The site on transcription factor E from Thermococcus kodakarensis, in its HTH TFE/IIEalpha-type domain, posed an awkward chemical problem. It was rich in glutamates, whose carboxylates are costly to take out of water, and offered only scattered nonpolar surface. The binder was a 125-residue nanobody.

Target sequence: KNKELLEIAQEIGGEEAVEVVKALEKMKEATDEELAEATGIRVNTVRRILYMLNDEGLADFKRIRDPETGWYYYYWRLETKKLP

Starting nanobody: DVQLVESGGGLVQPGGSLRLSCAASGFDFDDYTMGWFRQAPGKEREFIGAIVWSFGYAYYAISERGRFTISRDNSKNTLYLQMNSLRPEDTAVYYCAALRRGRAMRGATRYSLYWGQGTLVTVSS

The predicted pose of the binder on its target:
């Protein structure tokens, strides 16, 4: 599953997509801002990669309101159940 | 009240090692990404790295060369920085910082971060 996920990431967005997937796998759950800081990739690029993975069913998110600020944050997770 | 208290700084010879600690209180440690910054005399405060709230994954500023390791012990509400192969240019005040999950630490304003008072590390012969 991991090898196939990385191959799909490479096809979707090259080396940067592979880096995002590796970071998210280790972090388990993260926002695009957290992933961008962890990888050194610009947040707009990270966000695009995450939504491309989502279109393939390989990443999903949940929307959580921060009780201190009232802002919503999208926390992403990898989804590998579709992979053989 | 939120408190971050760094300790473990001191004088060390080049090539030596130090382990810094940051004791945290006043907030739910598990919901915060913890990080280390440093500030050398006459320079701007510089991000070293952070360790995430959810699983303890550590990441480092792109300029780091693998000499520093960040870890956390959530049972003790404590953040650590292991520094190896120290050089005179690592001389700085080292600051612990805390940021509620969801945001990037370097992109946050100083009002979004909690800060410790700092601990001085001097690397000299």
């Amino acid at each position: 599953k991991n090898k196939e996920l990385l191959e799909i990431a490479q096809e979707i967005g090259g080396e940067e997509a592979v880096e995002v997937v590796k970071a998210l796998e280790k972090m388990k759950e993260a926002t695009d801002e957290e992933l961008a800081e962890a990888t050194g990739i610009r947040v707009n690029t990270v966000r695009r990669i995450l939504y491309m993975l989502n279109d393939e069913g390989l990443a999903d998110f949940k929307r959580i309101r921060d009780p201190e600020t009232g802002w919503y944050y999208y926390y992403w997770r990898l989804e590998t159940k579709k992979l053989p | 009240d939120v408190q971050l208290v760094e300790s473990g700084g001191g004088l060390v010879q080049p090539g030596g090692s130090l382990r810094l600690s940051c004791a945290a209180s006043g907030f739910d440690f598990d919901d915060y990404t913890m990080g280390w910054f440093r500030q050398a005399p006459g320079k701007e405060r510089e991000f070293i790295g952070a360790i995430v709230w959810s699983f303890g994954y550590a990441y480092y500023a792109i300029s780091e060369r693998g000499r520093f390791t960040i870890s956390r012990d959530n049972s003790k509400n404590t953040l650590y920085l292991q520094m190896n192969s120290l050089r005179p240019e690592d001389t700085a005040v080292y600051y612990c910082a805390a940021l509620r999950r969801g945001r990037a630490m370097r992109g946050a304003t100083r009002y979004s971060l909690y800060w410790g008072q700092g601990t001085l590390v001097t690397v000299s012969s």

Every structure here was modelled, and every verdict on binding was a prediction from that model, not a measurement. Numbering runs sequentially along each chain, without an antibody scheme. Mutations were always in the binder, and each step was compared with the reference, the best design up to then.

## Step 1: F55→D, Y59→K

In CDR2, F55 lay against target K28, while Y59 covered target E37 and A38 and hydrogen-bonded to E37. The short version for this pair: likely far worse binding. No reliable pose emerged, perhaps because two aromatic contact surfaces had become charges.

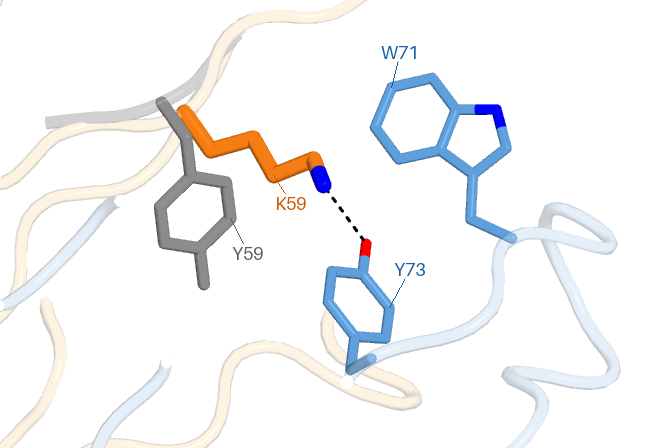
Y59→K near target W71 and Y73, with the old binder laid onto the new pose, the old side chain gray, the new one orange and target residues blue. These views use one predicted model apiece and draw its polar contacts as dashes; the discussion ignores those that don't recur across predictions.

## Step 2: D28→T, R103→K

D28 in CDR1 had no steady partner; R103 in CDR3 formed a salt bridge with target E33 and leaned on target Y73. Relative to the reference, the pair was likely slightly detrimental. T28 stayed free and K103 kept only Y73. Binder W53 and S54 also lost hydrogen bonds, which may have outweighed new contacts at R101.

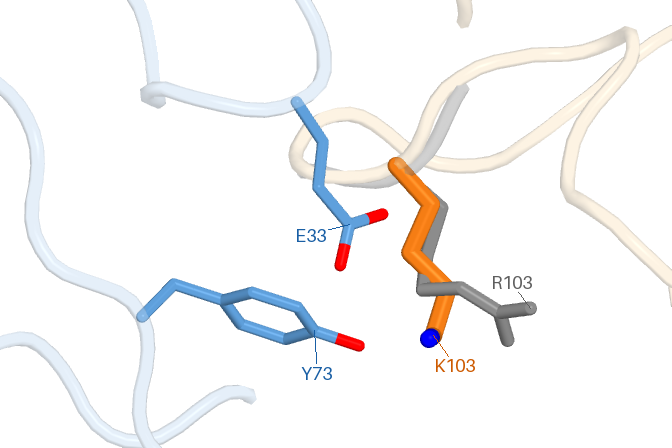
R103→K beside target E33 and Y73.

## Step 3: D28→T, M105→I

The unengaged D28 changed alongside M105, whose backbone hydrogen-bonded to target E37. Predicted affinity was maintained, and the reference stood. I105 kept the bond, presumably because it needed only the main chain. Binder R103 lost its bridge to target E33 without evident net cost.

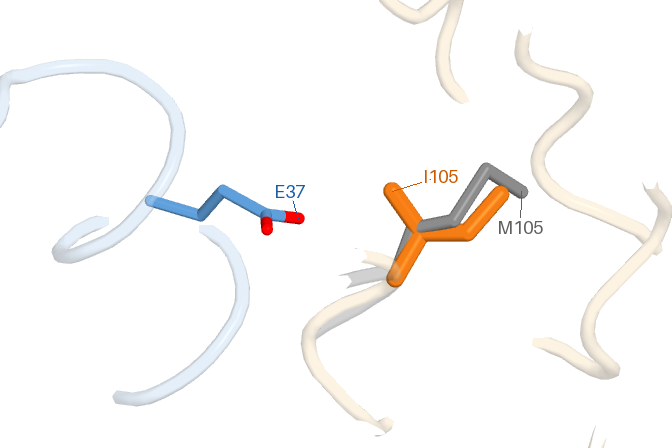
M105→I beside target E37.

## Step 4: W53→K, S54→N, Y59→W

W53 touched target E29 and Y75 and hydrogen-bonded to E34, S54 bonded to the target backbone at M27 and E29, and Y59 held target E37 and A38. Modelled binding stayed put, as did the reference. K53 and N54 disengaged, while W59 kept tyrosine's contacts and reached target M27. Either the larger ring compensated, or the lost contacts were worth little.

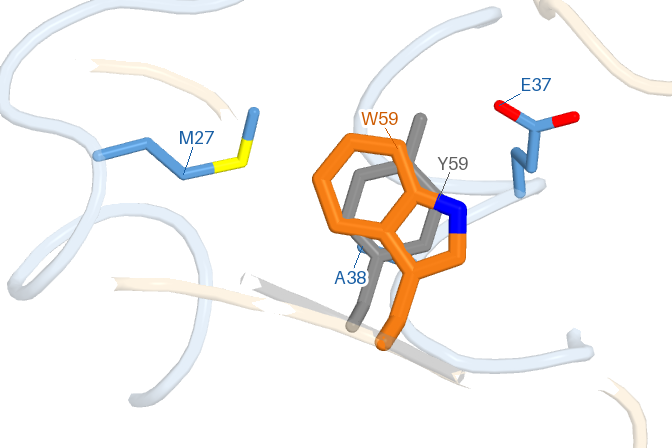
Y59→W with target M27, E37 and A38.

## Step 5: R103→G, M105→I

R103 engaged target E33 and Y73, and the M105 backbone bonded to target E37. In short, binding was likely unchanged, and neither mutation was kept. G103 only grazed the target, while I105 preserved its bond. The arginine side chain thus seemed dispensable, though a new salt bridge from binder R101 to target E29 may have offset its loss.

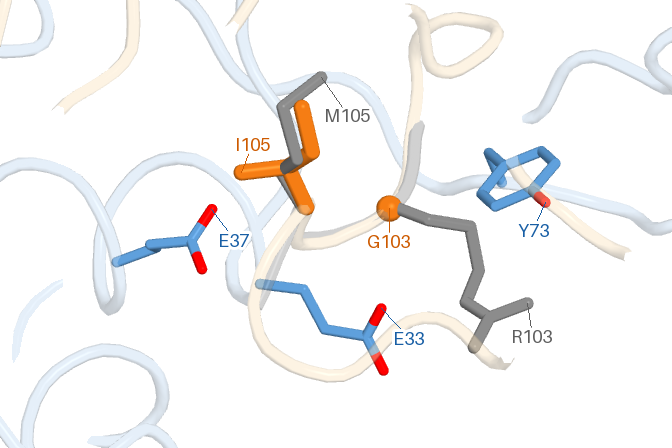
R103→G and M105→I with target E33, E37 and Y73.

## Step 6: W53→L, F55→T

W53 contacted target E29, E34 and Y75, and F55 rested on target K28. The pair was predicted to be strongly beneficial and became the reference.

L53 made no lasting contact, while T55 fitted against target M27 and K28. Binder S54 lost its hydrogen bonds, but binder R101 now bonded to the target's E29 backbone, and framework F47 and I62 reached target E37 and G40. Shedding two bulky rings plausibly let the nanobody settle better, though neither mutation could be credited alone.

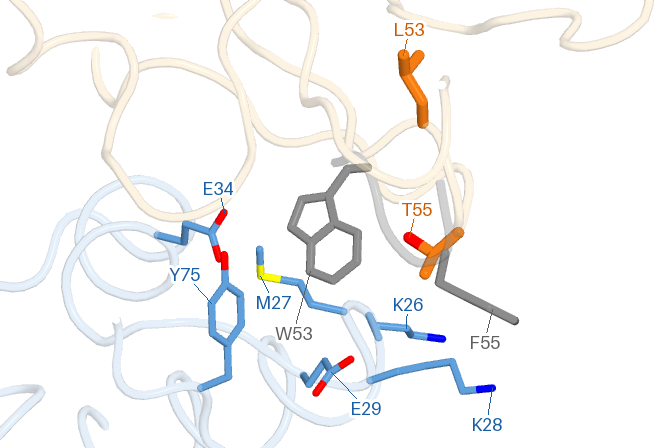
W53→L and F55→T with target K26, M27, K28, E29, E34 and Y75.

## Step 7: T55→V, M105→I

T55 sat against target M27 and K28, and M105 made its backbone bond to target E37. Computed affinity held level, leaving the reference in place. V55 merely brushed target K26 to K28, I105 kept the bond, and the F47 and I62 contacts lapsed. Valine's similarity in shape to threonine may explain the tolerance.

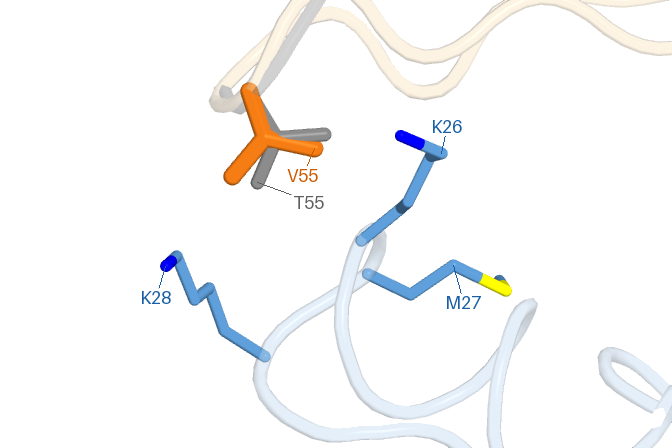
T55→V with target K26, M27 and K28.

## Step 8: T33→H, A104→K

T33 in CDR1 skimmed target E34; A104 nestled against target E33 and E37, its backbone bonded to E33. Predicted binding went down sharply. H33 made only glancing contact, and K104 retained E37 but lost E33. Both larger residues may have crowded a close fit, which new salt bridges from binder R103 to target D66 and E68 did not rescue.

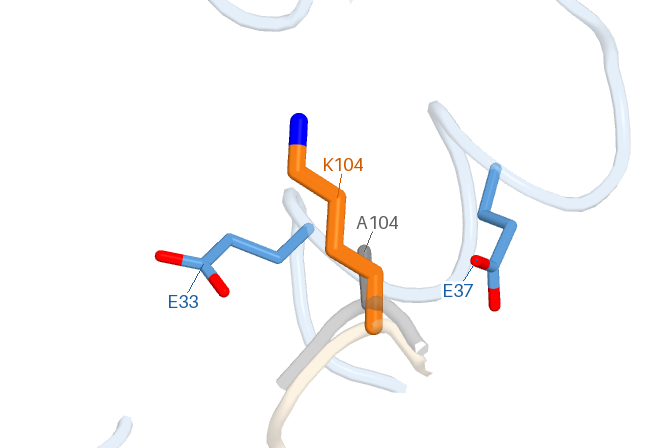
A104→K with target E33 and E37.

## Step 9: V52→P, Y59→F, G102→Y

V52 lightly touched target M27, Y59 held target E37 and A38, and the G102 backbone hydrogen-bonded to target T31, E34 and Y75. The verdict was likely far worse binding. The model found no convincing placement. Tyrosine may not have fitted where glycine approached so closely, but proline could also have distorted CDR2, and phenylalanine lacked the hydroxyl for E37.

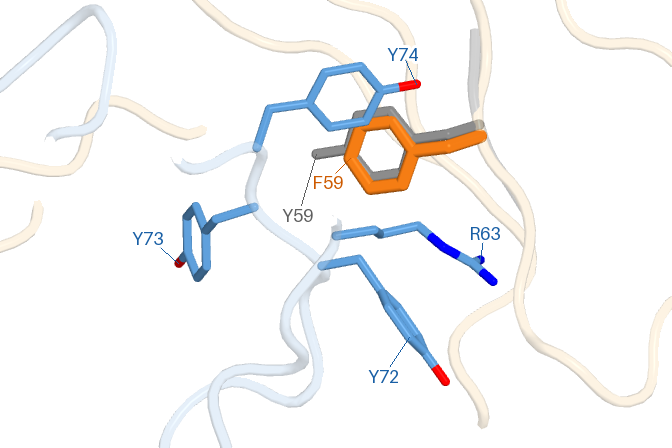
Y59→F near target R63, Y72, Y73 and Y74, with the old binder laid onto the new pose.

## Step 10: V52→I, R101→K, M105→R

V52 bordered target M27, and the M105 backbone bonded to target E37. R101 formed a salt bridge with target E34 and hydrogen bonds with target E29 and Y75. Against the reference, the trio was likely very detrimental. The pose became uncertain. Lysine may have failed to reproduce arginine's spread of hydrogen bonds, although the other mutations could have shared the blame.

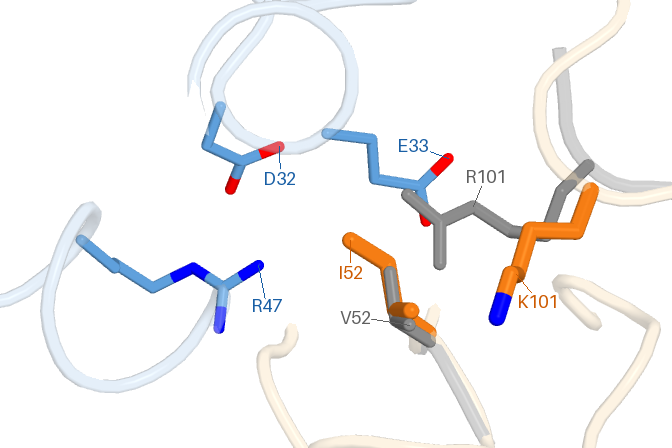
R101→K and V52→I near target D32, E33 and R47, with the old binder laid onto the new pose.

## Step 11: M105→I, R110→E, S112→D

Of these CDR3 residues, only M105 steadily contacted the target, through its backbone bond to E37. Expected affinity increased slightly, and all three mutations were carried forward. I105 kept the bond, E110 and D112 found no partners, and binder F47 left target E37. The contacts did not explain the gain.

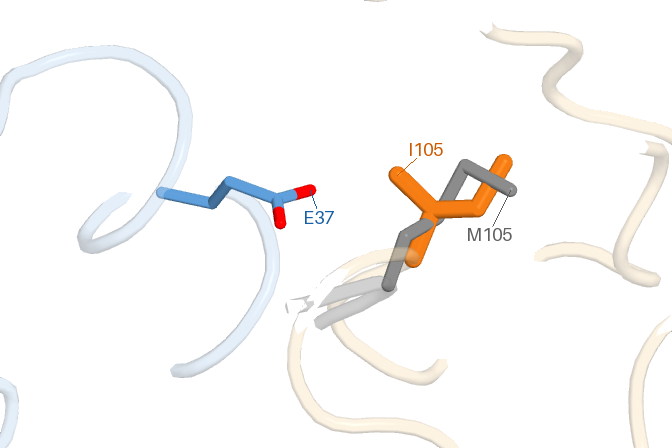
M105→I next to target E37.

## Step 12: D28→T, T55→V

D28 still lacked a partner, and T55 lay against target M27 and K28. Modelled binding went up a little, making this the reference. T28 remained free, while V55 kept both contacts. Valine may have suited the methionine and the lysine's hydrocarbon stem, but neither mutation had brought a gain in earlier combinations, so the cause remained unclear.

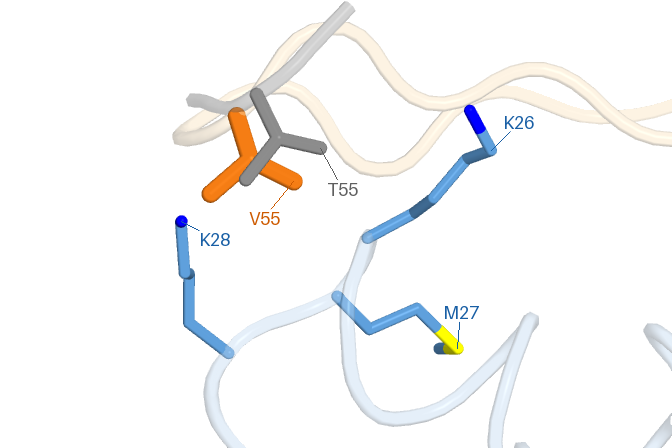
T55→V beside target K26, M27 and K28.

## Step 13: R100→K, A104→Y

R100 stretched along target D66, P67 and E68, forming a salt bridge with D66; A104 bonded to target E33 and touched E37. In brief, binding was likely worse. K100 let go of that patch, whereas Y104 kept its backbone bond and lay against both glutamates. Losing arginine's broad contact was a plausible cause, though tyrosine's bulk may have contributed.

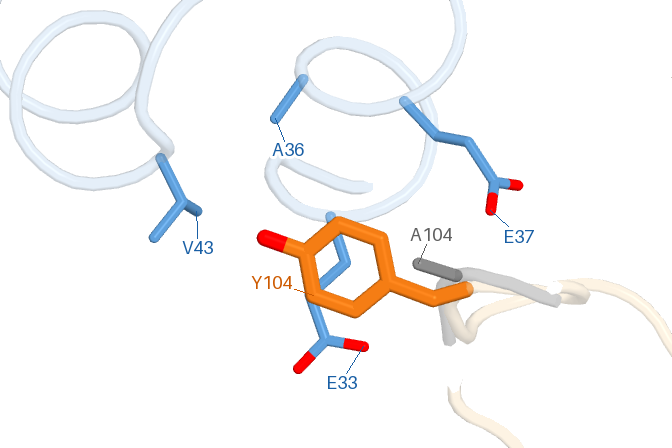
A104→Y with target E33, A36, E37 and V43.

## Step 14: F29→S, R106→Q

F29 in CDR1 had no stable target contact; R106 rested on target E37 and bonded to it through the backbone. The pair was likely neutral for binding and was not adopted. S29 stayed unengaged, and Q106 kept both interactions and added a hydrogen bond to E37, suggesting that positive charge was unnecessary there.

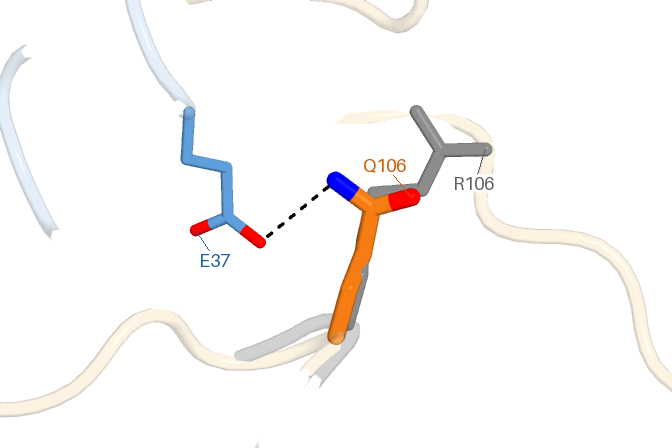
R106→Q beside target E37.

## Step 15: Y57→F, R103→P

Y57 covered target K26 and M27, and R103 leaned on target Y73. Predicted affinity decreased steeply from the reference. No dependable pose remained. Since glycine had been tolerated at 103, I suspected proline's rigid backbone and missing amide hydrogen, but loss of the Y57 hydroxyl could not be excluded.

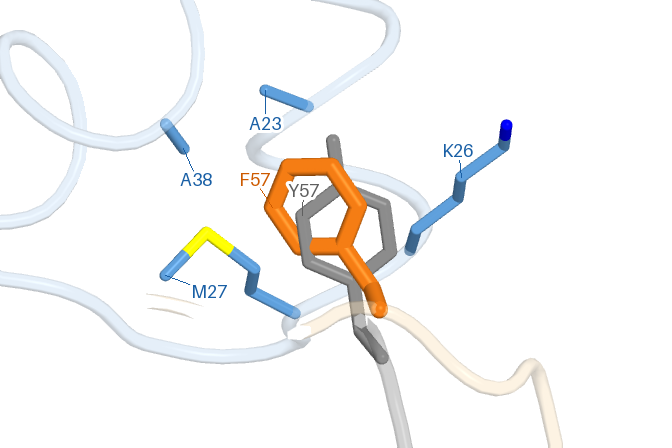
Y57→F with target A23, K26, M27 and A38.

## What the predictions favored

The best design came from step 12 and was predicted to bind far better than the start. It carried D28→T, W53→L, F55→V, M105→I, R110→E and S112→D.

Final nanobody: DVQLVESGGGLVQPGGSLRLSCAASGFTFDDYTMGWFRQAPGKEREFIGAIVLSVGYAYYAISERGRFTISRDNSKNTLYLQMNSLRPEDTAVYYCAALRRGRAIRGATEYDLYWGQGTLVTVSS

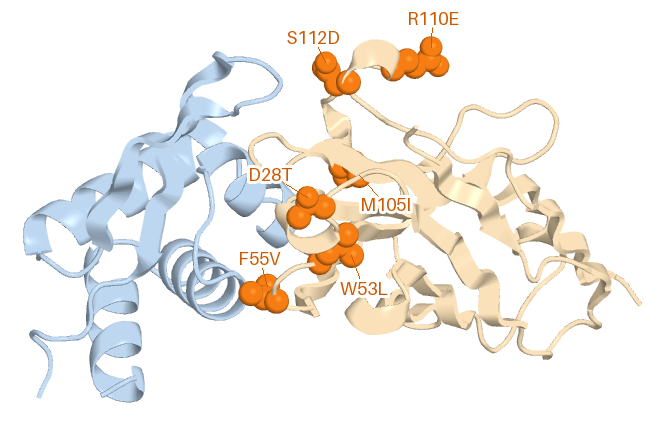
The whole final complex, with the target pale blue, the binder pale orange and side chains that differ from the start as orange spheres.

The final interface was confidently modelled, and it met the target's glutamates largely with main chain. The backbones of binder G102, A104, I105 and R106 bonded to target T31, E33, E34, E37 and Y75. The predictions favored keeping glycine at 102 and alanine at 104, with more latitude at 103, 105 and 106. They also favored arginines at 100 and 101, facing target D66 and E34, while binder Y32 added a hydrogen bond to target E68.

In CDR2, they favored leucine at 53 together with a compact, branched residue at 55. Binder V52 and Y57 covered target M27, and position 59 appeared to want an aromatic hydrogen-bond donor over target E37 and A38.

The changes to avoid, all inferred from combined mutations, were proline at 52 or 103, bulk at 33, 102 or 104, lysine at 100 or 101, and charges at 55 and 59. Adding positive charge did not reliably improve predicted binding to this acidic site.